# Mutating a minibinder against a bacterial YchJ family protein

The target is a bacterial YchJ family protein: MTNHCYCGNNGSFAQCCEPLIRTAKKPLTPEQLMRSRYSAYSTGNAQYLLDTLAPEKRQLDEKAKIQQTIDSTKWIGLKIVSTEFDDSKPNQGSVEFVAFYQENGIQQLHECSRFIKQDSHWFYLDGEHLPPIKIGRNDRCFCNSGKKYKKCHGN

The starting minibinder is: MVEILDADVKLKSNFRDRPYFRLRVRYRDDDGEEIRYFIYRVEDRSFSGYLPNARAARRFERLLRERRGELLYLIGREYERELRR

The predicted pose of the binder on its target:
């Protein structure tokens, strides 16, 4: 059987996102950071999510808001659409992704997120929402089960 | 009177089979300047945006109505660019 991290990468959570969330290991790319933040939402680590949010975006009650999202959202898959890097701006990057969650059916958070590097650390800055993507009945399911959507989450 | 001031258009694929173009458009209309992200789905030739309220929906609809030809030109140009890579 193939193990997958919460973020969808091959390899277990322990081999992928857990070291970034639970130790001093740092994400090396915007994509790595984004995947680890998704996994932190899935595993309930509000402090990691606060610590990796750009400091200028943190509100006084930010951790409580993060915890509310953790408590109210059942994340069920992540797909990375693309990552973008401009060599002329080495401290910036973006990741476009679709995160799937269960809320009276399957819902999507489709976002193009911006990331900045400050003092050798990557931070999530903000993102722009995009409309849901179509998932065809015969497409591979977003959960990495290897099944067609109609035989998995589209049943 | 909608005027496109700047645009970035990128071909994207989701789940390998359903390409779309992501557009980031800076434009001006009677309500001022705005940057808007939206997509063009190749499969059904439709534009879609994230529209949290009626004002956003009206501005997006006006942009599409007045500048559809220009947006399609930019999409076509990006498509040609991608074919040559």
């Amino acid at each position: 059987m193939t193990n997958h991290c919460y973020c969808g990468n091959n390899g277990s959570f322990a081999q992928c996102c857990e070291p970034l969330i639970r130790t001093a290991k740092k994400p090396l790319t915007p994509e790595q950071l984004m995947r680890s933040r998704y996994s932190a939402y899935s595993t309930g680590n509000a402090q990691y999510l606060l610590d990796t949010l750009a400091p200028e975006k943190r509100q006084l009650d930010e951790k409580a808001k993060i915890q509310q999202t953790i408590d109210s959202t059942k994340w069920i898959g992540l797909k990375i659409v693309s990552t973008e890097f401009d060599d002329s701006k080495p401290n910036q990057g973006s990741v476009e992704f679709v995160a799937f969650y269960q809320e009276n059916g399957i819902q999507q958070l489709h976002e193009c997120s911006r990331f900045i590097k400050q003092d050798s650390h990557w931070f999530y800055l903000d993102g722009e929402h995009l409309p849901p993507i179509k998932i065809g009945r015969n497409d591979r399911c977003f959960c990495n089960s290897g099944k067609k959507y109609k035989k998995c989450h589209g049943n | 009177m909608v005027e496109i001031l700047d645009a970035d258009v990128k071909l994207k694929s989701n789940f390998r089979d359903r390409p779309y173009f992501r557009l980031r458009v800076r434009y001006r209309d009677d309500d001022g300047e705005e940057i808007r992200y939206f997509i063009y789905r190749v499969e059904d030739r439709s534009f879609s945006g994230y529209l949290p309220n009626a004002r956003a929906a009206r501005r997006f609809e006006r942009l599409l109505r007045e500048r559809r030809g220009e947006l399609l030109y930019l999409i076509g140009r990006e498509y040609e660019r991608e074919l040559r890579r």

Every structure and binding effect here is computed rather than measured.

## Trial 1: N14Y and R41K

The N14Y/R41K variant, modelled with the target, appears to bind more weakly than the start, which remains the incumbent. Binder N14, on strand 1, only grazes target I133 and K134, while R41, on strand 3, hydrogen-bonds to the backbone of target P132. The variant cannot be placed confidently. Tyrosine may crowd the site, or lysine may miss the bond that arginine reaches, but the effects cannot be separated.

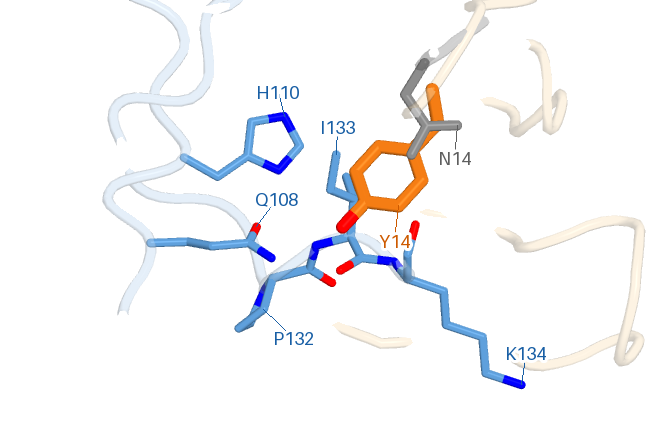
N14Y overlaid on the starting pose, with the old side chain gray, the new one orange, and target residues including I133 and K134 blue. Throughout, dashed lines are the polar contacts of just the one model drawn; only those that persist from model to model count as bonds in the text.

## Trial 2: Y20R

Relative to the incumbent, Y20R weakens the predicted interaction. From the binder's second strand, Y20 hydrogen-bonds to target E96 and H110 and rests against H110 and I133. Arginine might seem a natural partner for that glutamate, but no reliable complex emerges. The site probably depends on a ring that packs while presenting a hydroxyl.

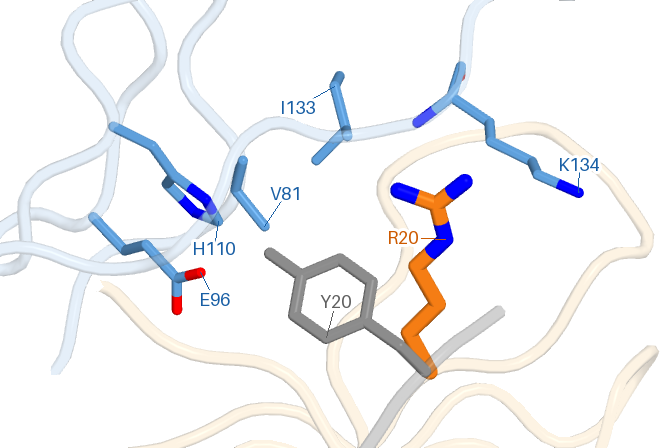
Y20R overlaid on the starting pose, near target E96, H110 and I133.

## Trial 3: S48Y

The computed effect of S48Y on binding is unfavorable. The binder's serine, on strand 4, sits against target P131. Aromatic rings often stack well on proline, yet this variant has no dependable pose, suggesting too little room for one here.

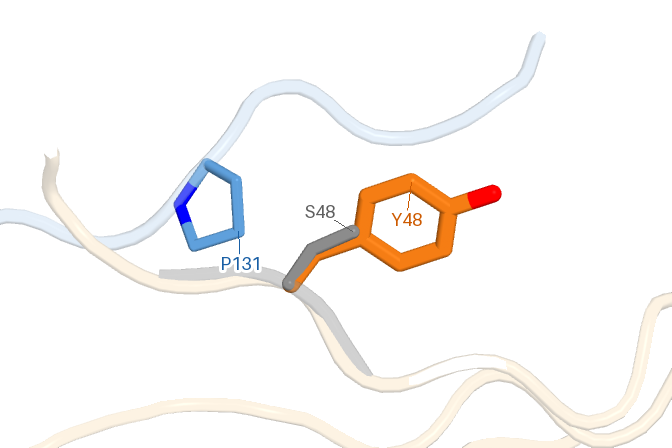
S48Y overlaid on the starting pose, beside target P131.

## Trial 4: D31E and D44E

In silico, the affinity of the D31E/D44E variant improves greatly, and it becomes the incumbent. Both positions lie in binder loops, and neither aspartate has a steady target contact. E31 still has none, but E44 forms a salt bridge with target K134, and binder Y37 gains packing against target L130. The extra methylene plausibly brings the carboxylate within reach of the lysine, although neither mutation is tested alone.

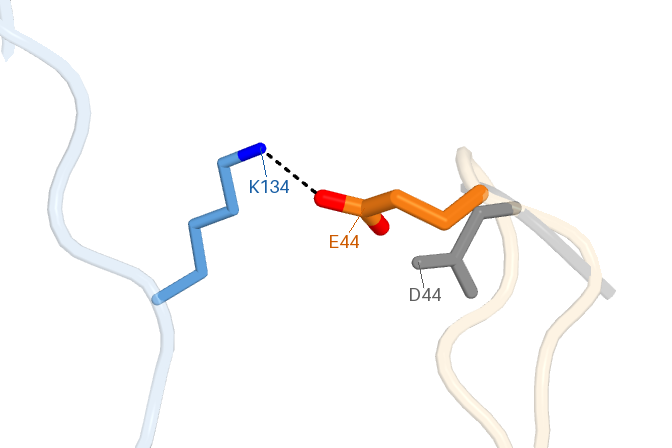
D44E with target K134.

## Trial 5: R16F and F38V

Modelled in the complex, the R16F/F38V variant looks like a far weaker binder and is dropped. The binder's loop residue R16 only brushes target D139, as F38 on strand 3 does target L130. Such light contacts do not explain so large a loss, and the variant's placement is uncertain. Losing a charge or disturbing the binder's own packing could each contribute.

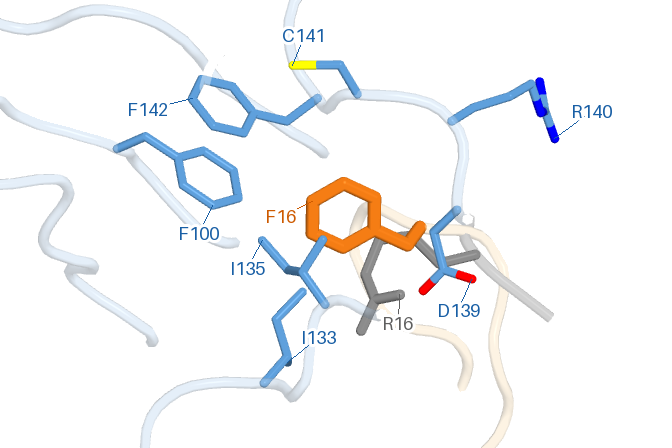
R16F superposed on the incumbent's pose, with target I135, D139, R140 and F142.

## Trial 6: Y20R

Against the incumbent that now carries E31 and E44, Y20R makes the predicted interaction much weaker. The binder's tyrosine has the same target partners as before, E96, H110 and I133, and arginine again yields no trustworthy pose. The two glutamates evidently cannot compensate.

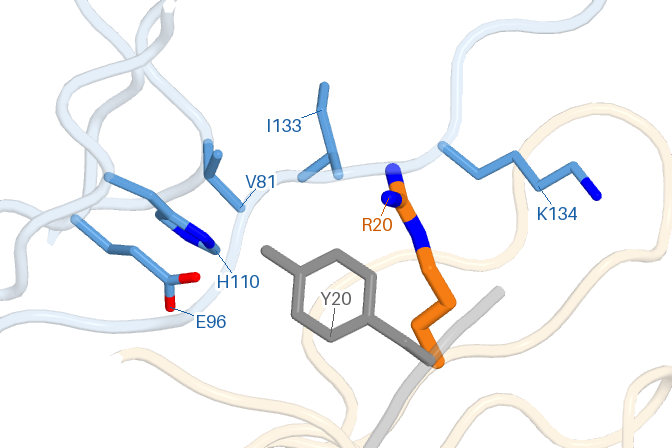
Y20R superposed on the incumbent's pose, near target E96, H110 and I133.

## Trial 7: Y37K

For Y37K, the prediction for binding is strongly unfavorable. Y37, on the binder's third strand, lies against target C112, E128 and L130. Lysine could in principle pair with the glutamate, but the variant finds no convincing position. A slender, charged chain is probably a poor substitute for a flat ring on this partly nonpolar patch.

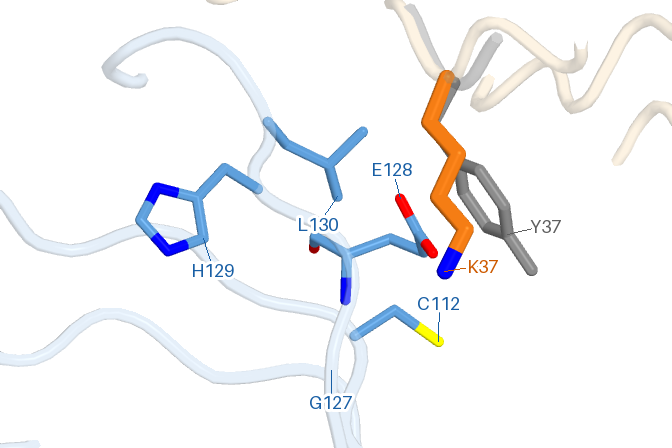
Y37K superposed on the incumbent's pose, with target C112, E128 and L130.

## Trial 8: G49A

With G49A, computed affinity improves over the incumbent, and the mutation is carried forward. This binder loop position makes only glancing contact with target P131, both before and after, so contacts do not account for the gain. Alanine restricts the backbone more than glycine and may steady the neighboring binder residues S48 and Y50.

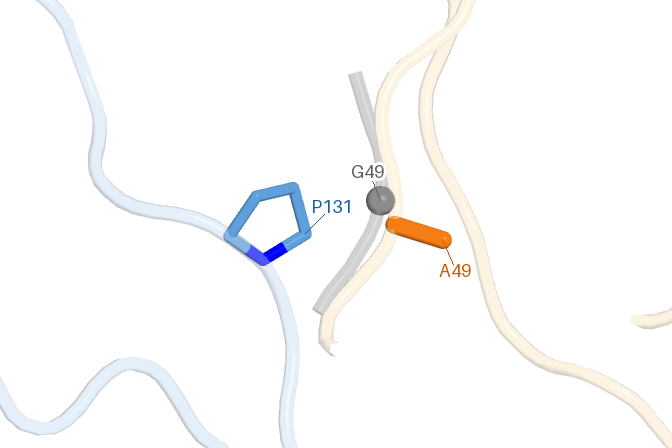
G49A beside target P131.

## Trial 9: K12Y and Y50S

The modelled K12Y/Y50S variant seems to bind far more weakly. Binder K12, on strand 1, lies along target V81 and S82, hydrogen-bonds to S82, and forms salt bridges with E84 and E96. The binder's loop residue Y50 covers target H129 and L130. With both replaced, no pose is reliable. Losing the charge, the ring or both could be responsible.

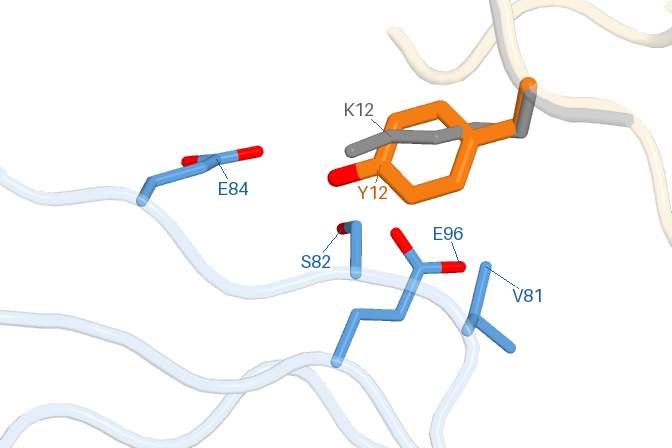
K12Y superposed on the incumbent's pose, with target V81, S82, E84 and E96.

## Trial 10: K10R

K10R leaves the predicted interaction neither stronger nor weaker, so the incumbent keeps K10. On binder strand 1, the lysine leans against target E84, whereas arginine only skims it. The charge is conserved and neither forms a salt bridge, which may be why the exchange matters little.

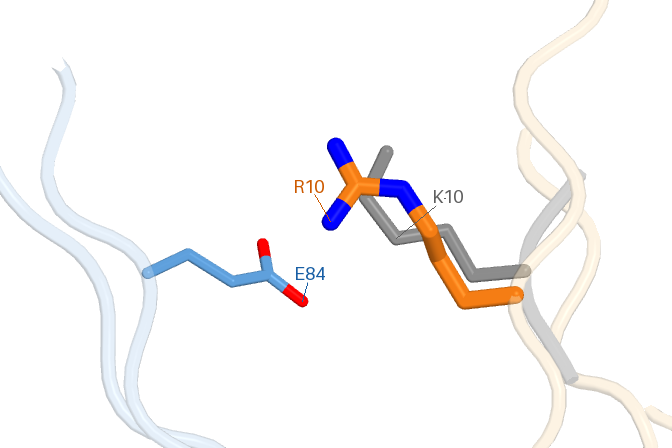
K10R beside target E84.

## Trial 11: R16Q and Y37H

Evaluated together, R16Q and Y37H are predicted to be neutral for binding, and neither is kept. Where binder R16 hardly meets target D139, Q16 packs against D139 and R140 and hydrogen-bonds to the latter's backbone. Binder H37 retains target E128 but gives up C112 and L130. Elsewhere, binder K12 loses target V81 and E96, and binder Y20 its hydrogen bond to target H110. Gains and losses may cancel, so histidine alone is not shown to be harmless.

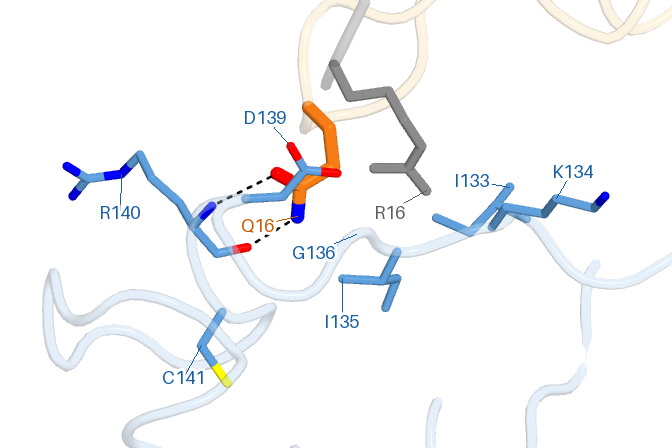
R16Q among target residues including I133, D139 and R140.

## Trial 12: Y20I

In silico, the affinity of the Y20I variant falls sharply below the incumbent's. Isoleucine is hydrophobic and suits a strand, but its side chain cannot hydrogen-bond to target E96 or H110, and the complex is left ill-defined. Taken with the arginine trials, this suggests that neither nonpolar bulk nor a hydrogen-bond donor is enough to replace tyrosine.

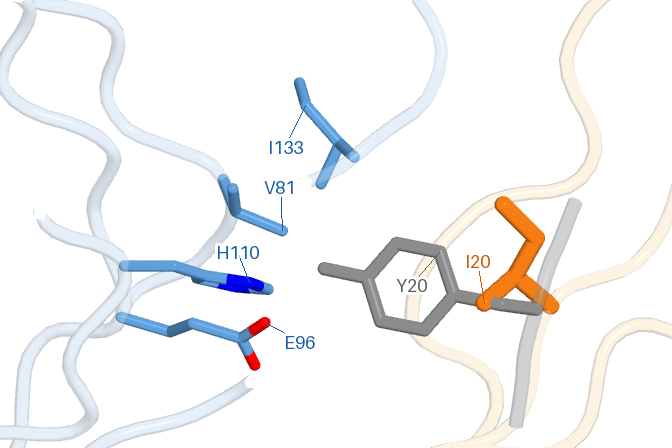
Y20I superposed on the incumbent's pose, with target V81, E96, H110 and I133.

## Trial 13: R22D

The R22D variant, as modelled, is seemingly a much weaker binder. R22 reaches from binder strand 2 to form salt bridges with target E84 and E96 and to touch L130. The variant has no credible pose, but aspartate would presumably break both bridges and put a negative charge opposite two others.

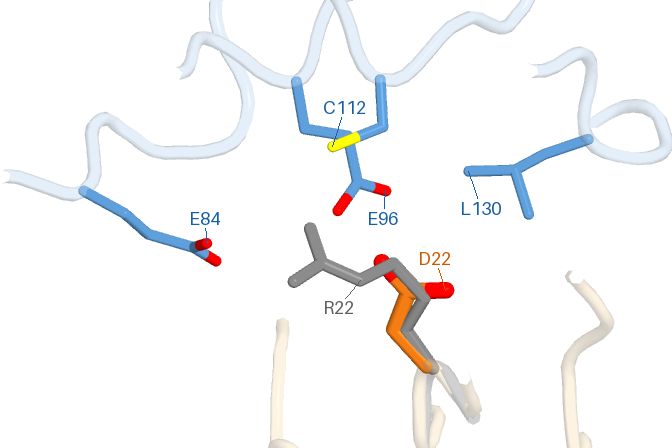
R22D superposed on the incumbent's pose, with target E84, E96 and L130.

## Trial 14: N14D

Relative to the incumbent, N14D strengthens the predicted interaction and is adopted. The side chain's packing shifts from target V81 to I133. Nearby, binder R16 also gains contact with target I133, and binder D17 forms a salt bridge with target R140. In exchange, binder K12 loses its bridge to target E96, and binder R41 approaches the like-charged target K134. D14 makes no salt bridge with the target itself, so the benefit may come from repositioning the adjacent loop.

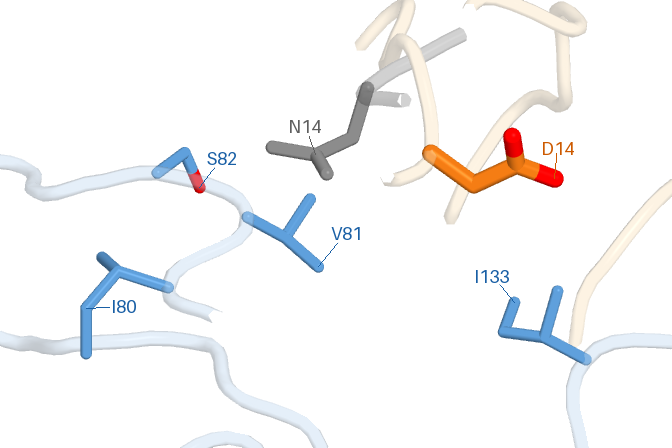
N14D with target V81, S82 and I133.

## Trial 15: Y50V

The computed verdict on Y50V is unfavorable for binding. Valine still meets target H129 and L130 and adds P131. Binder K12 and E44 regain salt bridges with target E96 and K134, respectively, and binder R18 settles against that lysine. However, binder D14 loses target I133, and binder F15 loses target F100 and F142. The smaller side chain may let the binder shift, sacrificing aromatic packing that the salt bridges do not repay.

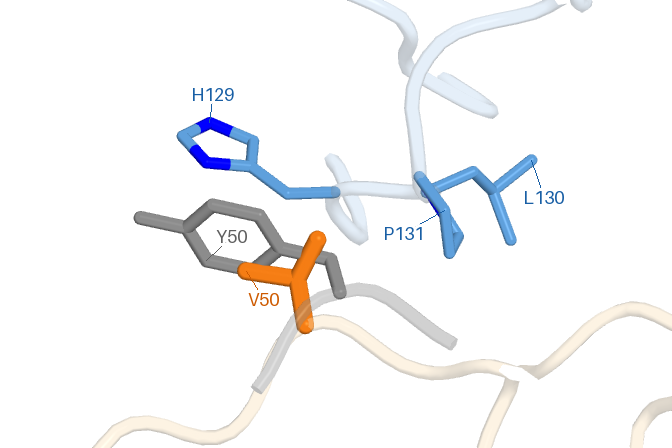
Y50V with target H129, L130 and P131.

## Trial 16: D17G and R41N

The predicted affinity of the D17G/R41N variant declines, and the incumbent stands. D17, on binder strand 2, pairs with target R140, while binder R41 bonds to the backbone of target P132 and lies against K134. Neither replacement holds a steady contact. Binder F15 also trades target F142 for V98, binder K12 loses target V81, and binder Y20 loses its hydrogen bond to target H110. Removing the like-charge pairing at target K134 apparently does not offset this, though neither mutation can be singled out.

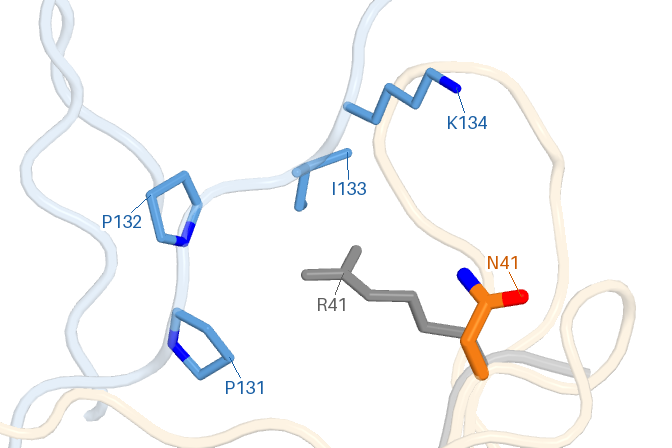
R41N with target P131, P132, I133 and K134.

## The best design and what the target favors

The best design carries N14D, D31E, D44E and G49A, and is predicted to bind far better than the start, with a confidently modelled interface.

Its sequence is: MVEILDADVKLKSDFRDRPYFRLRVRYRDDEGEEIRYFIYRVEERSFSAYLPNARAARRFERLLRERRGELLYLIGREYERELRR

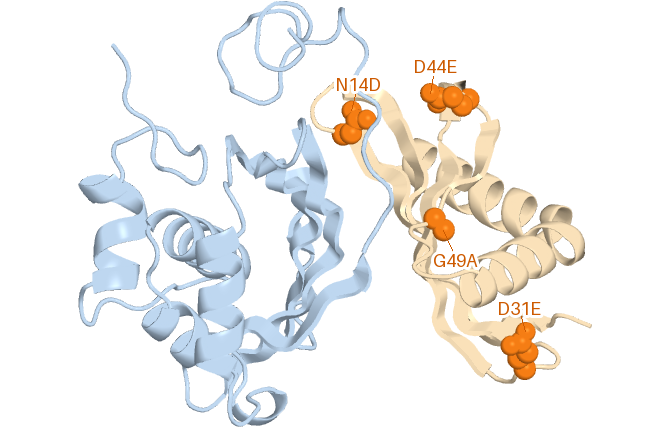
The final complex, with the target pale blue, the binder pale orange, and side chains that differ from the start as orange spheres.

The predictions favor complementary charges: binder K12 and R22 at the target's acidic E84/E96 patch, binder R16 and R18 at target D139, and binder D17 at target R140. They also favor tyrosines at binder position 20, bonding to target E96 and H110, and at 37 and 50, covering target C112 and E128 to L130. Binder F15, never mutated here, supplies broad nonpolar packing around target F100, I133, I135 and F142. Binder I39 and a small residue at 48 meet target P131, while binder R41 holds the target backbone beside it.

Around this core, the models prefer modest changes to the binder: aspartate at 14, alanine at 49, and glutamates at 31 and 44 together, although the E44 salt bridge is absent from the final model. They argue against reversing the charge at 22, adding bulk at 48, or replacing the interface tyrosines with nonaromatic side chains, even where a nearby target glutamate seems to invite a positive charge.